The starting design is a nanobody of 112 residues, set against a largely helical surface of a Tetratrico peptide repeat group 5 domain-containing protein from Tumebacillus. All structures and binding effects here are predictions; no binder was made or tested.

Target sequence: MLSTTYHFLFDVEPALVCAHPDLDGLHCLAERLYQKGKLQQAEQLFLQALAHPELDVHTETKVSVLEHLGLIATRNKLYEDAVQYFELALQAIDQA

Starting binder: EVQLVESGGGLVQAGGSLRLSCVASGIGANLFYVAWYRQPPGNERDWVATIVSRFTEYADSVKGRFTVSRDNAKNTLYLQMNSLEPEDTATYYCWDELHRIWGQGTLVTVSS

Residues are numbered sequentially along each chain, not by an antibody scheme. In CDR1, the binder's F32 lies against the target's L90 and I93, and Y33 hydrogen-bonds to the target's E67. CDR2 covers the target's L71 and reaches its R75, while CDR3 meets its F86, E87 and L90. The framework also takes part, with Y37 and W47 resting against the target's Y79. Each step mutates the binder and is compared with the baseline, the best design up to that point.

Step 1 is Y33W. Besides its hydrogen bond to the target's E67, the tyrosine touches F86, A89 and L90. Predicted binding after Y33W is weaker. The tryptophan lies against the target's A82, V83 and F86, the pose shifts, and the binder's E57 loses its hold on the target's Y34. The larger ring probably cannot occupy the tyrosine's site and keep its polar link.

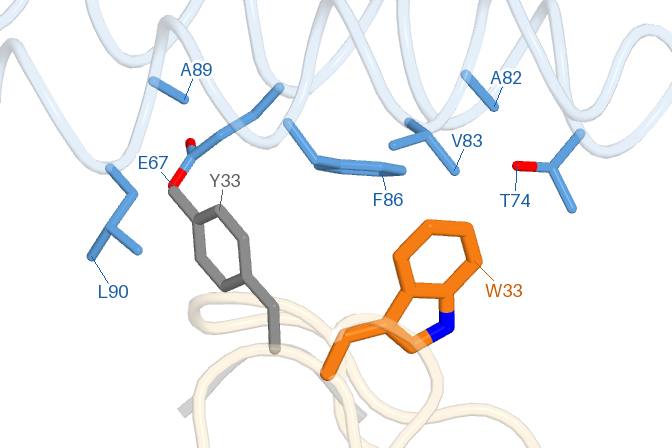
Y33W, with the old side chain in gray, the new one in orange and target residues, including E67, V83 and F86, in blue. Only one of the repeated predictions is pictured each time, with dashes for its possible hydrogen bonds; the text counts only contacts that most of the models share.

Step 2 is F55M, in CDR2, where the phenylalanine rests against the target's H68 and L71. Relative to the baseline, computed binding improves. Methionine keeps both neighbors and also reaches the target's E67, perhaps because a flexible chain follows the helix surface better than a rigid ring. F55M is carried forward.

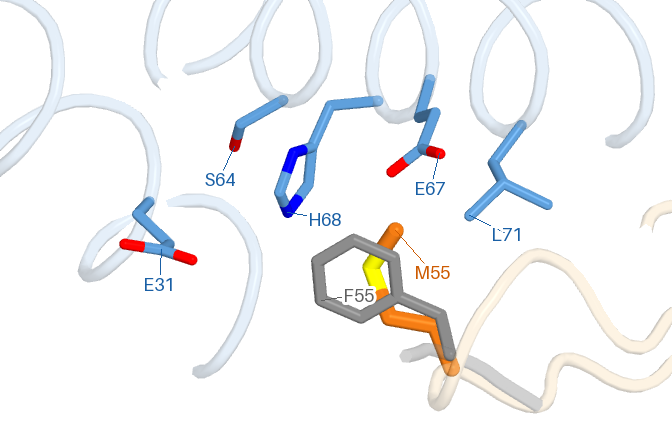
F55M beside the target's E67, H68 and L71.

Step 3, Y33N, puts a small amide in place of the ring that spans the target's E67, F86 and A89. The Y33N variant is predicted to lose much of its affinity. No reliable pose emerges, so its contacts cannot be read. Asparagine can form hydrogen bonds, but is probably too short to stand in for tyrosine.

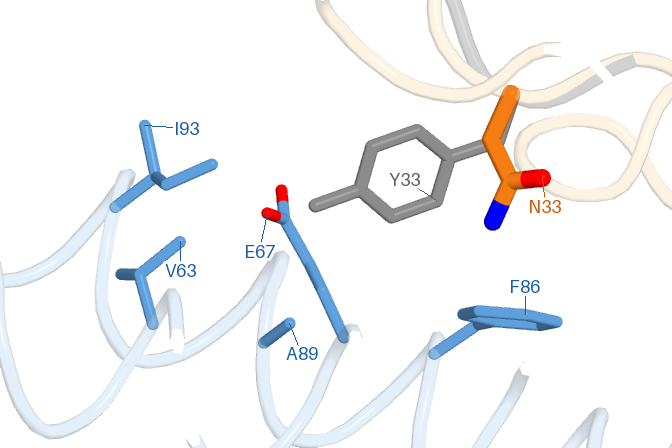
Y33N laid onto the earlier pose, near the target's E67, F86 and A89.

Step 4 is E57L. This CDR2 glutamate forms a salt bridge with the target's R75, hydrogen-bonds to its Y34, and touches Y34 and L71. Modelled binding under E57L is impaired. The binder adopts a different pose, with the leucine against the target's Q48 and A51. The lost polar links may have helped fix the original orientation.

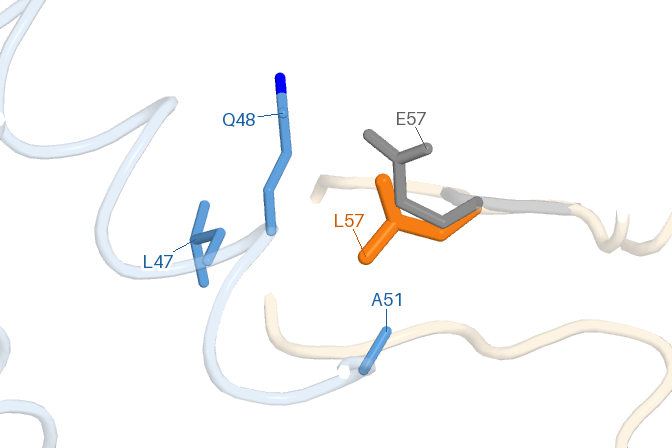
E57L near the target's L47, Q48 and A51, with the old binder laid onto the new pose.

Step 5, Y33F, keeps the ring that contacts the target's F86 and A89 but removes the hydroxyl that bonds to its E67. Expected binding after Y33F is far weaker, and the complex has no dependable pose. Since the two side chains differ by a single oxygen atom, the hydrogen bond appears central to this site.

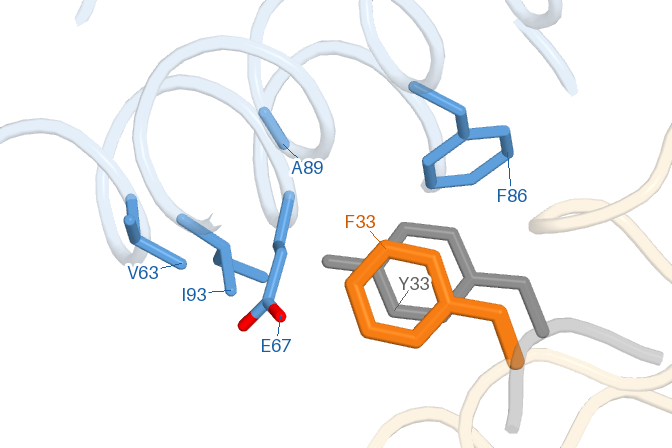
Y33F among the target's E67, F86 and A89.

Step 6 is V52W, at a CDR2 valine nestled among the target's E67, L71 and F86. Against the baseline, predicted binding deteriorates sharply. The variant cannot be placed with confidence. A space that suits valine is probably too tight for an indole ring.

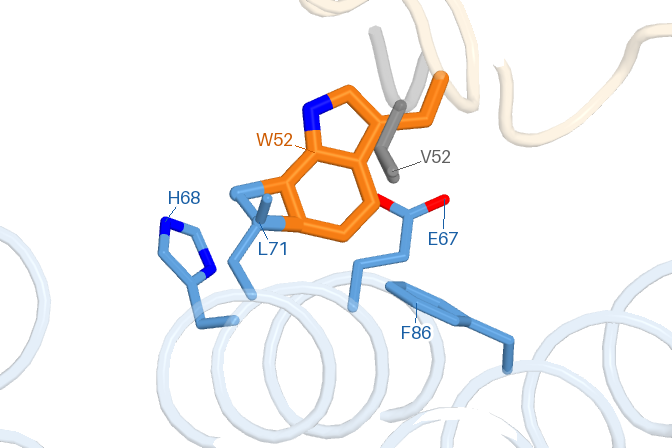
V52W with the target's E67, H68, L71 and F86.

Step 7, V52H, offers a smaller, polar ring to the same valine site between the target's E67, L71 and F86. The V52H variant loses a great deal of computed affinity. Again there is no trustworthy pose. Histidine is still bulkier than valine, and its polar nitrogens may be poorly served beside leucine and phenylalanine.

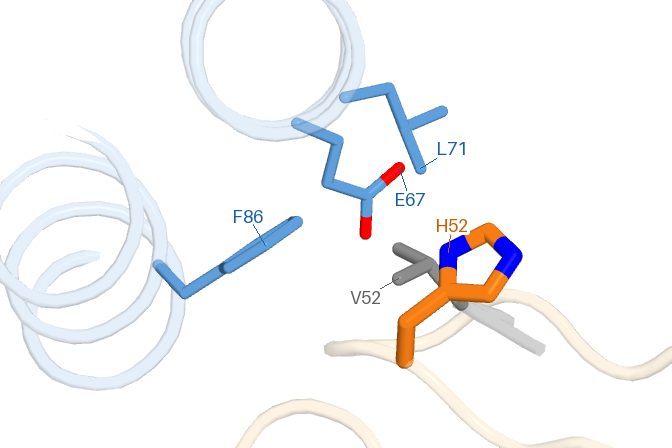
V52H with the target's E67, L71 and F86.

Step 8 combines E97M and R100Y in CDR3. The glutamate touches the target's F86, while the arginine touches V83 and forms a salt bridge with E87. Binding under this pair is predicted to be impaired. M97 stays against F86, but Y100 turns to the target's Y79. The bridge to E87 disappears, as does one between the binder's D46 and the target's K77. New nonpolar contacts apparently fail to repay these losses, though neither mutation can be blamed alone.

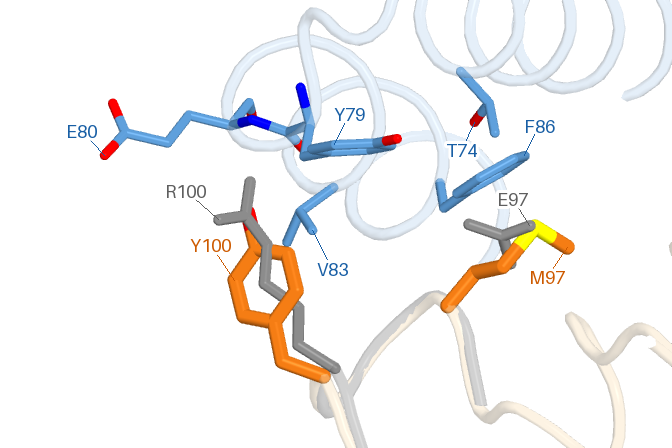
R100Y and E97M near the target's Y79, V83 and F86, with the old binder laid onto the new pose.

Step 9 is T50A, which trims a CDR2 threonine lying against the target's L71. Predicted binding after T50A is stronger. The alanine only grazes L71, and the binder's E97 gains a contact with the target's V83. The binder may settle a little differently, but the contacts do not clearly explain the gain. T50A joins the baseline.

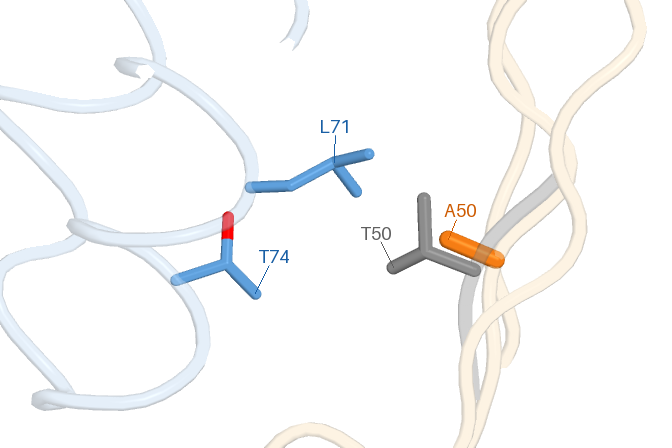
T50A beside the target's L71 and T74.

Step 10 is M55Y, where the methionine runs along the target's E67, H68 and L71. Relative to the baseline, modelled binding deteriorates. Tyrosine touches the same residues, but the backbone hydrogen bond from the binder's Y58 to the target's R75 is lost. Both aromatic residues tried here trail methionine, which suggests that flexibility suits this position.

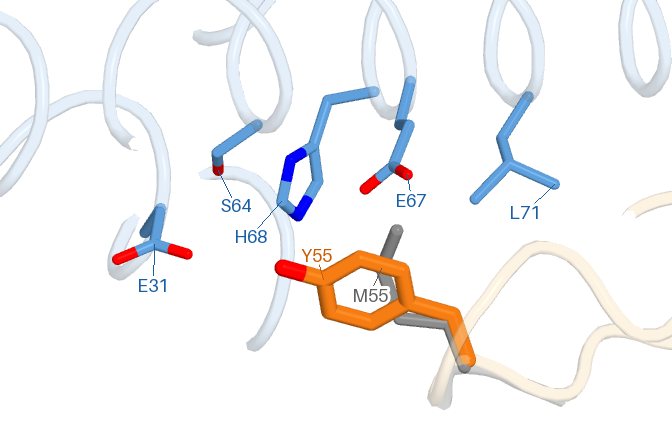
M55Y along the target's E67, H68 and L71.

Step 11 brings together A50T, E57D, L98K and R100Q. Beforehand, A50 grazes the target's L71, E57 engages its Y34, L71 and R75, L98 touches its L90, and R100 pairs with its E87. This variant gains predicted affinity. The restored threonine rests on L71, and D57 keeps the hydrogen bond to Y34 and the salt bridge to R75. K98 still touches L90, Q100 hydrogen-bonds to E87, and the binder's S53 regains a hydrogen bond to the target's E67. Keeping the polar partners engaged may help, but no single mutation can be credited. All four are carried forward, so position 50 is threonine again.

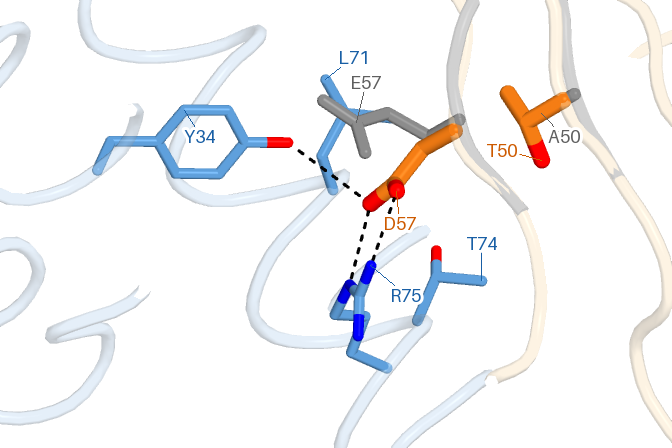
E57D and A50T with the target's Y34, L71, T74 and R75.

Step 12 combines F32L, Y33D, V52M and E97M. F32 covers the target's L90 and I93, Y33 bonds to its E67 and lies against the nearby nonpolar patch, and V52 and E97 both touch its F86. Computed binding under these mutations is severely impaired. M52 and M97 keep their predecessors' contacts, but L32 makes no lasting contact, and D33 places a negative charge beside E67. Repulsion and the loss of both CDR1 rings are plausible causes, though they cannot be separated.

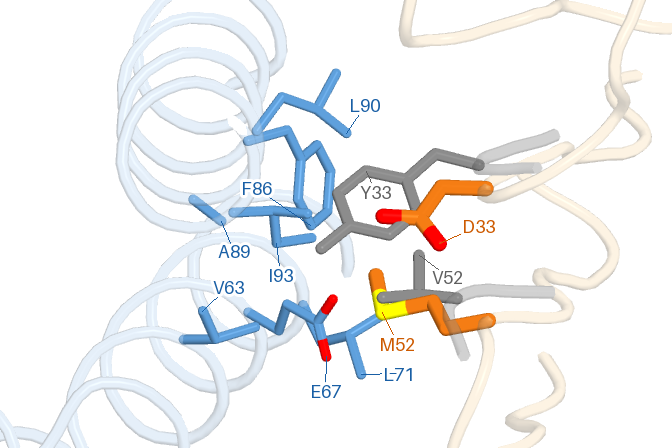
Y33D and V52M near the target's E67, L71, F86 and L90.

Step 13 pairs Y33E with Y58F. Y33 bonds to the target's E67 and touches F86, A89 and L90, whereas Y58 reaches the target's R75 through its backbone. Predicted binding after the pair is far weaker. F58 retains the backbone bond. E33 still touches L90 but brings its carboxylate near that of E67, making it the likelier culprit: a hydrogen-bond donor has become a repelling charge.

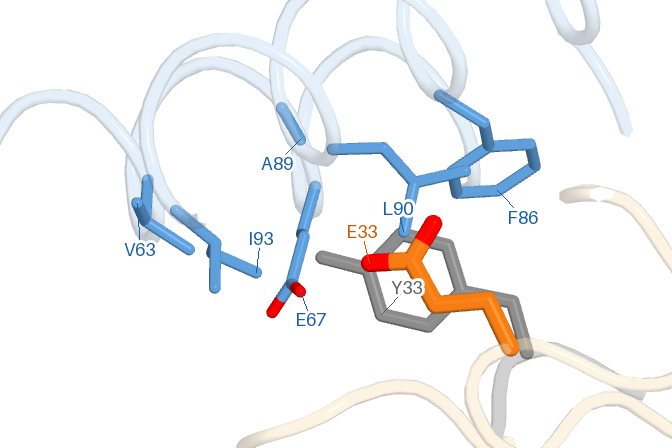
Y33E near the target's E67, F86 and L90.

Step 14 introduces Y33W, S53V, D57L and Y58G. The outgoing Y33 and S53 both hydrogen-bond to the target's E67, D57 holds its Y34 and R75, and the backbone of Y58 also bonds to R75. Compared with the baseline, expected binding deteriorates greatly. In a different pose, W33 lies against the target's T74, A82, V83 and F86, and V53 against its E67, F86 and A89, while L57 and G58 have no stable partners. Removing polar anchors from both E67 and R75 probably leaves too little to orient the binder.

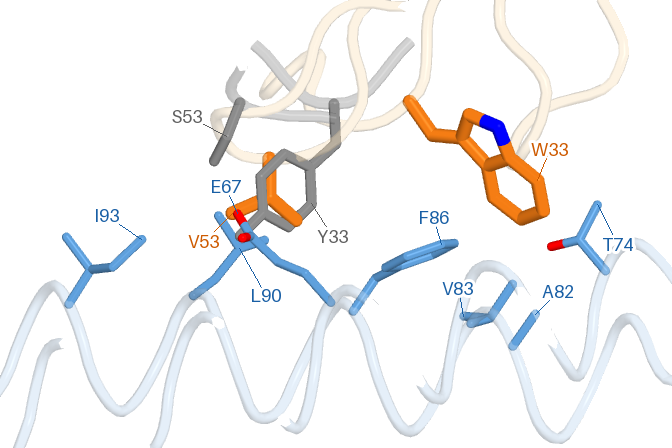
Y33W and S53V among the target's E67, V83 and F86.

Step 15, S53G, removes just the serine side chain that hydrogen-bonds to the target's E67. The S53G variant roughly keeps its predicted affinity. Glycine only brushes E67, and the binder's E97 comes near the similarly charged E87 of the target. The serine's bond therefore seems dispensable while Y33 remains. The baseline keeps S53.

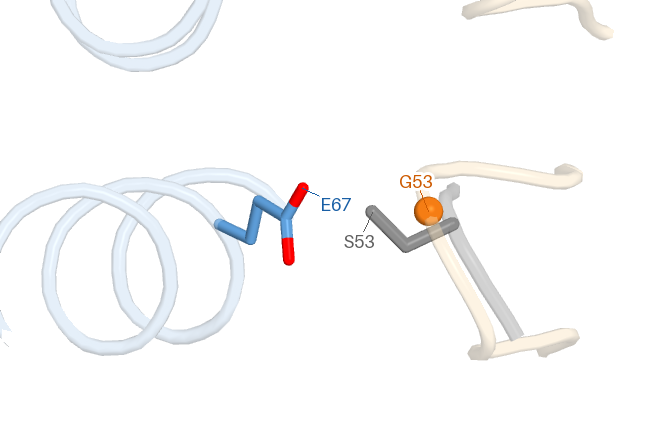
S53G beside the target's E67.

Step 16 is D57E, lengthening the acid that bonds to the target's Y34 and R75. Modelled binding under D57E is essentially preserved. Glutamate keeps both links and adds contact with Y34 and the target's L71. The carboxylate appears to matter more than chain length, which also suggests that E57D did not drive the gain in step 11. D57 stays.

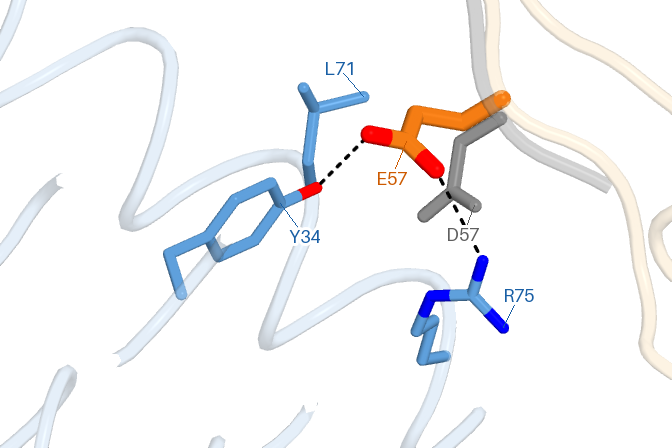
D57E with the target's Y34, L71 and R75.

Step 17 is Y58L, at the residue whose backbone hydrogen-bonds to the target's R75. Predicted binding after Y58L is about the same. Leucine makes the same bond, as is reasonable for an interaction that does not use the side chain. The baseline retains Y58.

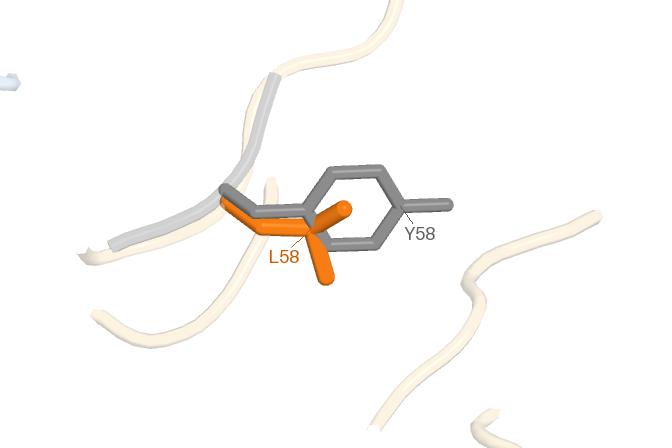
Y58L, with no target residue close enough to be drawn.

Step 18 pairs V52A with S53T. The valine fills the space among the target's E67, L71 and F86, and the serine bonds to E67. Relative to the baseline, computed binding deteriorates. T53 bonds to E67 through both side chain and backbone, but A52 scarcely reaches E67 and leaves L71 and F86. The binder's D46 and W47 also lose their hydrogen bonds to the target's Y79. An underfilled site at position 52 is a likely cause, although V52A is not tested alone.

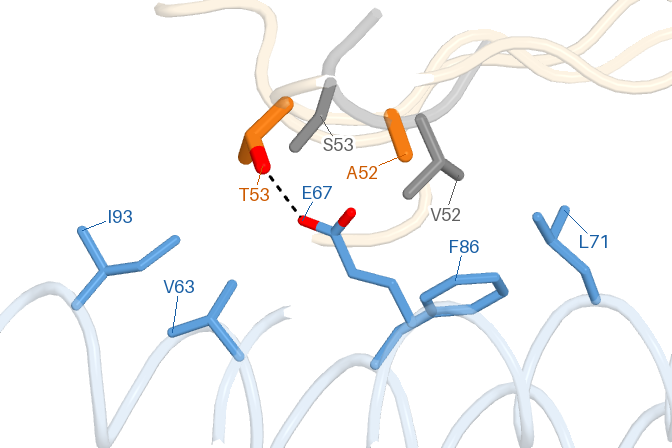
V52A and S53T near the target's E67, L71 and F86.

Step 19 combines E97Q and K98R in CDR3, where the glutamate touches the target's F86 and the lysine its L90. This variant is predicted to gain affinity. Q97 keeps F86, touches the target's V83 and hydrogen-bonds to the backbone of that valine. R98 keeps L90 and forms a salt bridge with the target's D94. An amide can donate a hydrogen bond where a carboxylate cannot, and arginine reaches farther than lysine, so either or both may contribute. Both are kept.

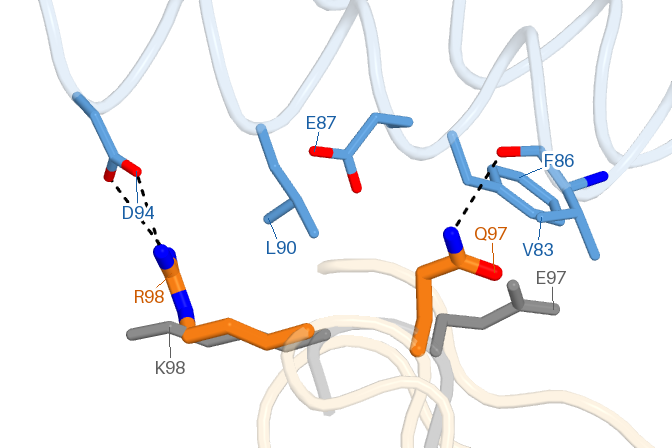
E97Q and K98R with the target's V83, F86, L90 and D94.

The resulting design is the best overall, with a confidently modelled interface and far stronger predicted binding than the start. It differs from the starting binder by F55M, E57D, E97Q, L98R and R100Q.

Final binder: EVQLVESGGGLVQAGGSLRLSCVASGIGANLFYVAWYRQPPGNERDWVATIVSRMTDYADSVKGRFTVSRDNAKNTLYLQMNSLEPEDTATYYCWDQRHQIWGQGTLVTVSS

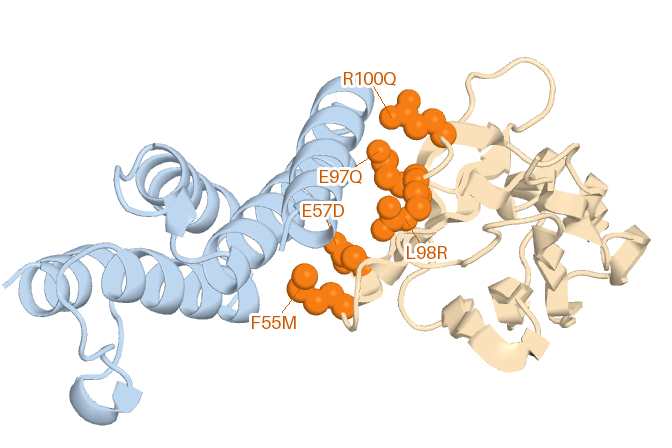
The whole final complex, with the target in pale blue, the binder in pale orange and side chains that differ from the start as orange spheres.

The predictions favor a binder that covers the target's L71, F86 and L90 while holding the charged residues around them. Position 33 calls for tyrosine, whose ring meets the nonpolar patch and whose hydroxyl bonds to the target's E67; every design with a replacement fares worse. Position 52 is best served by a compact, nonpolar valine, position 55 by flexible methionine, and position 57 by either acid, facing the target's R75. In CDR3, the favored pair is glutamine at 97, against the target's V83 and F86, and arginine at 98, reaching over L90 to D94.

The binder's F32 and its framework residues Y37, D46 and W47 also sit in the final interface, though none is varied alone. Positions 53 and 58 tolerate some change, and both alanine and threonine appear in improved designs at 50. The predictions argue against rings at 52 or 55, negative charge at 33 beside the target's E67, and trading the polar anchors at 33 and 57 for nonpolar bulk.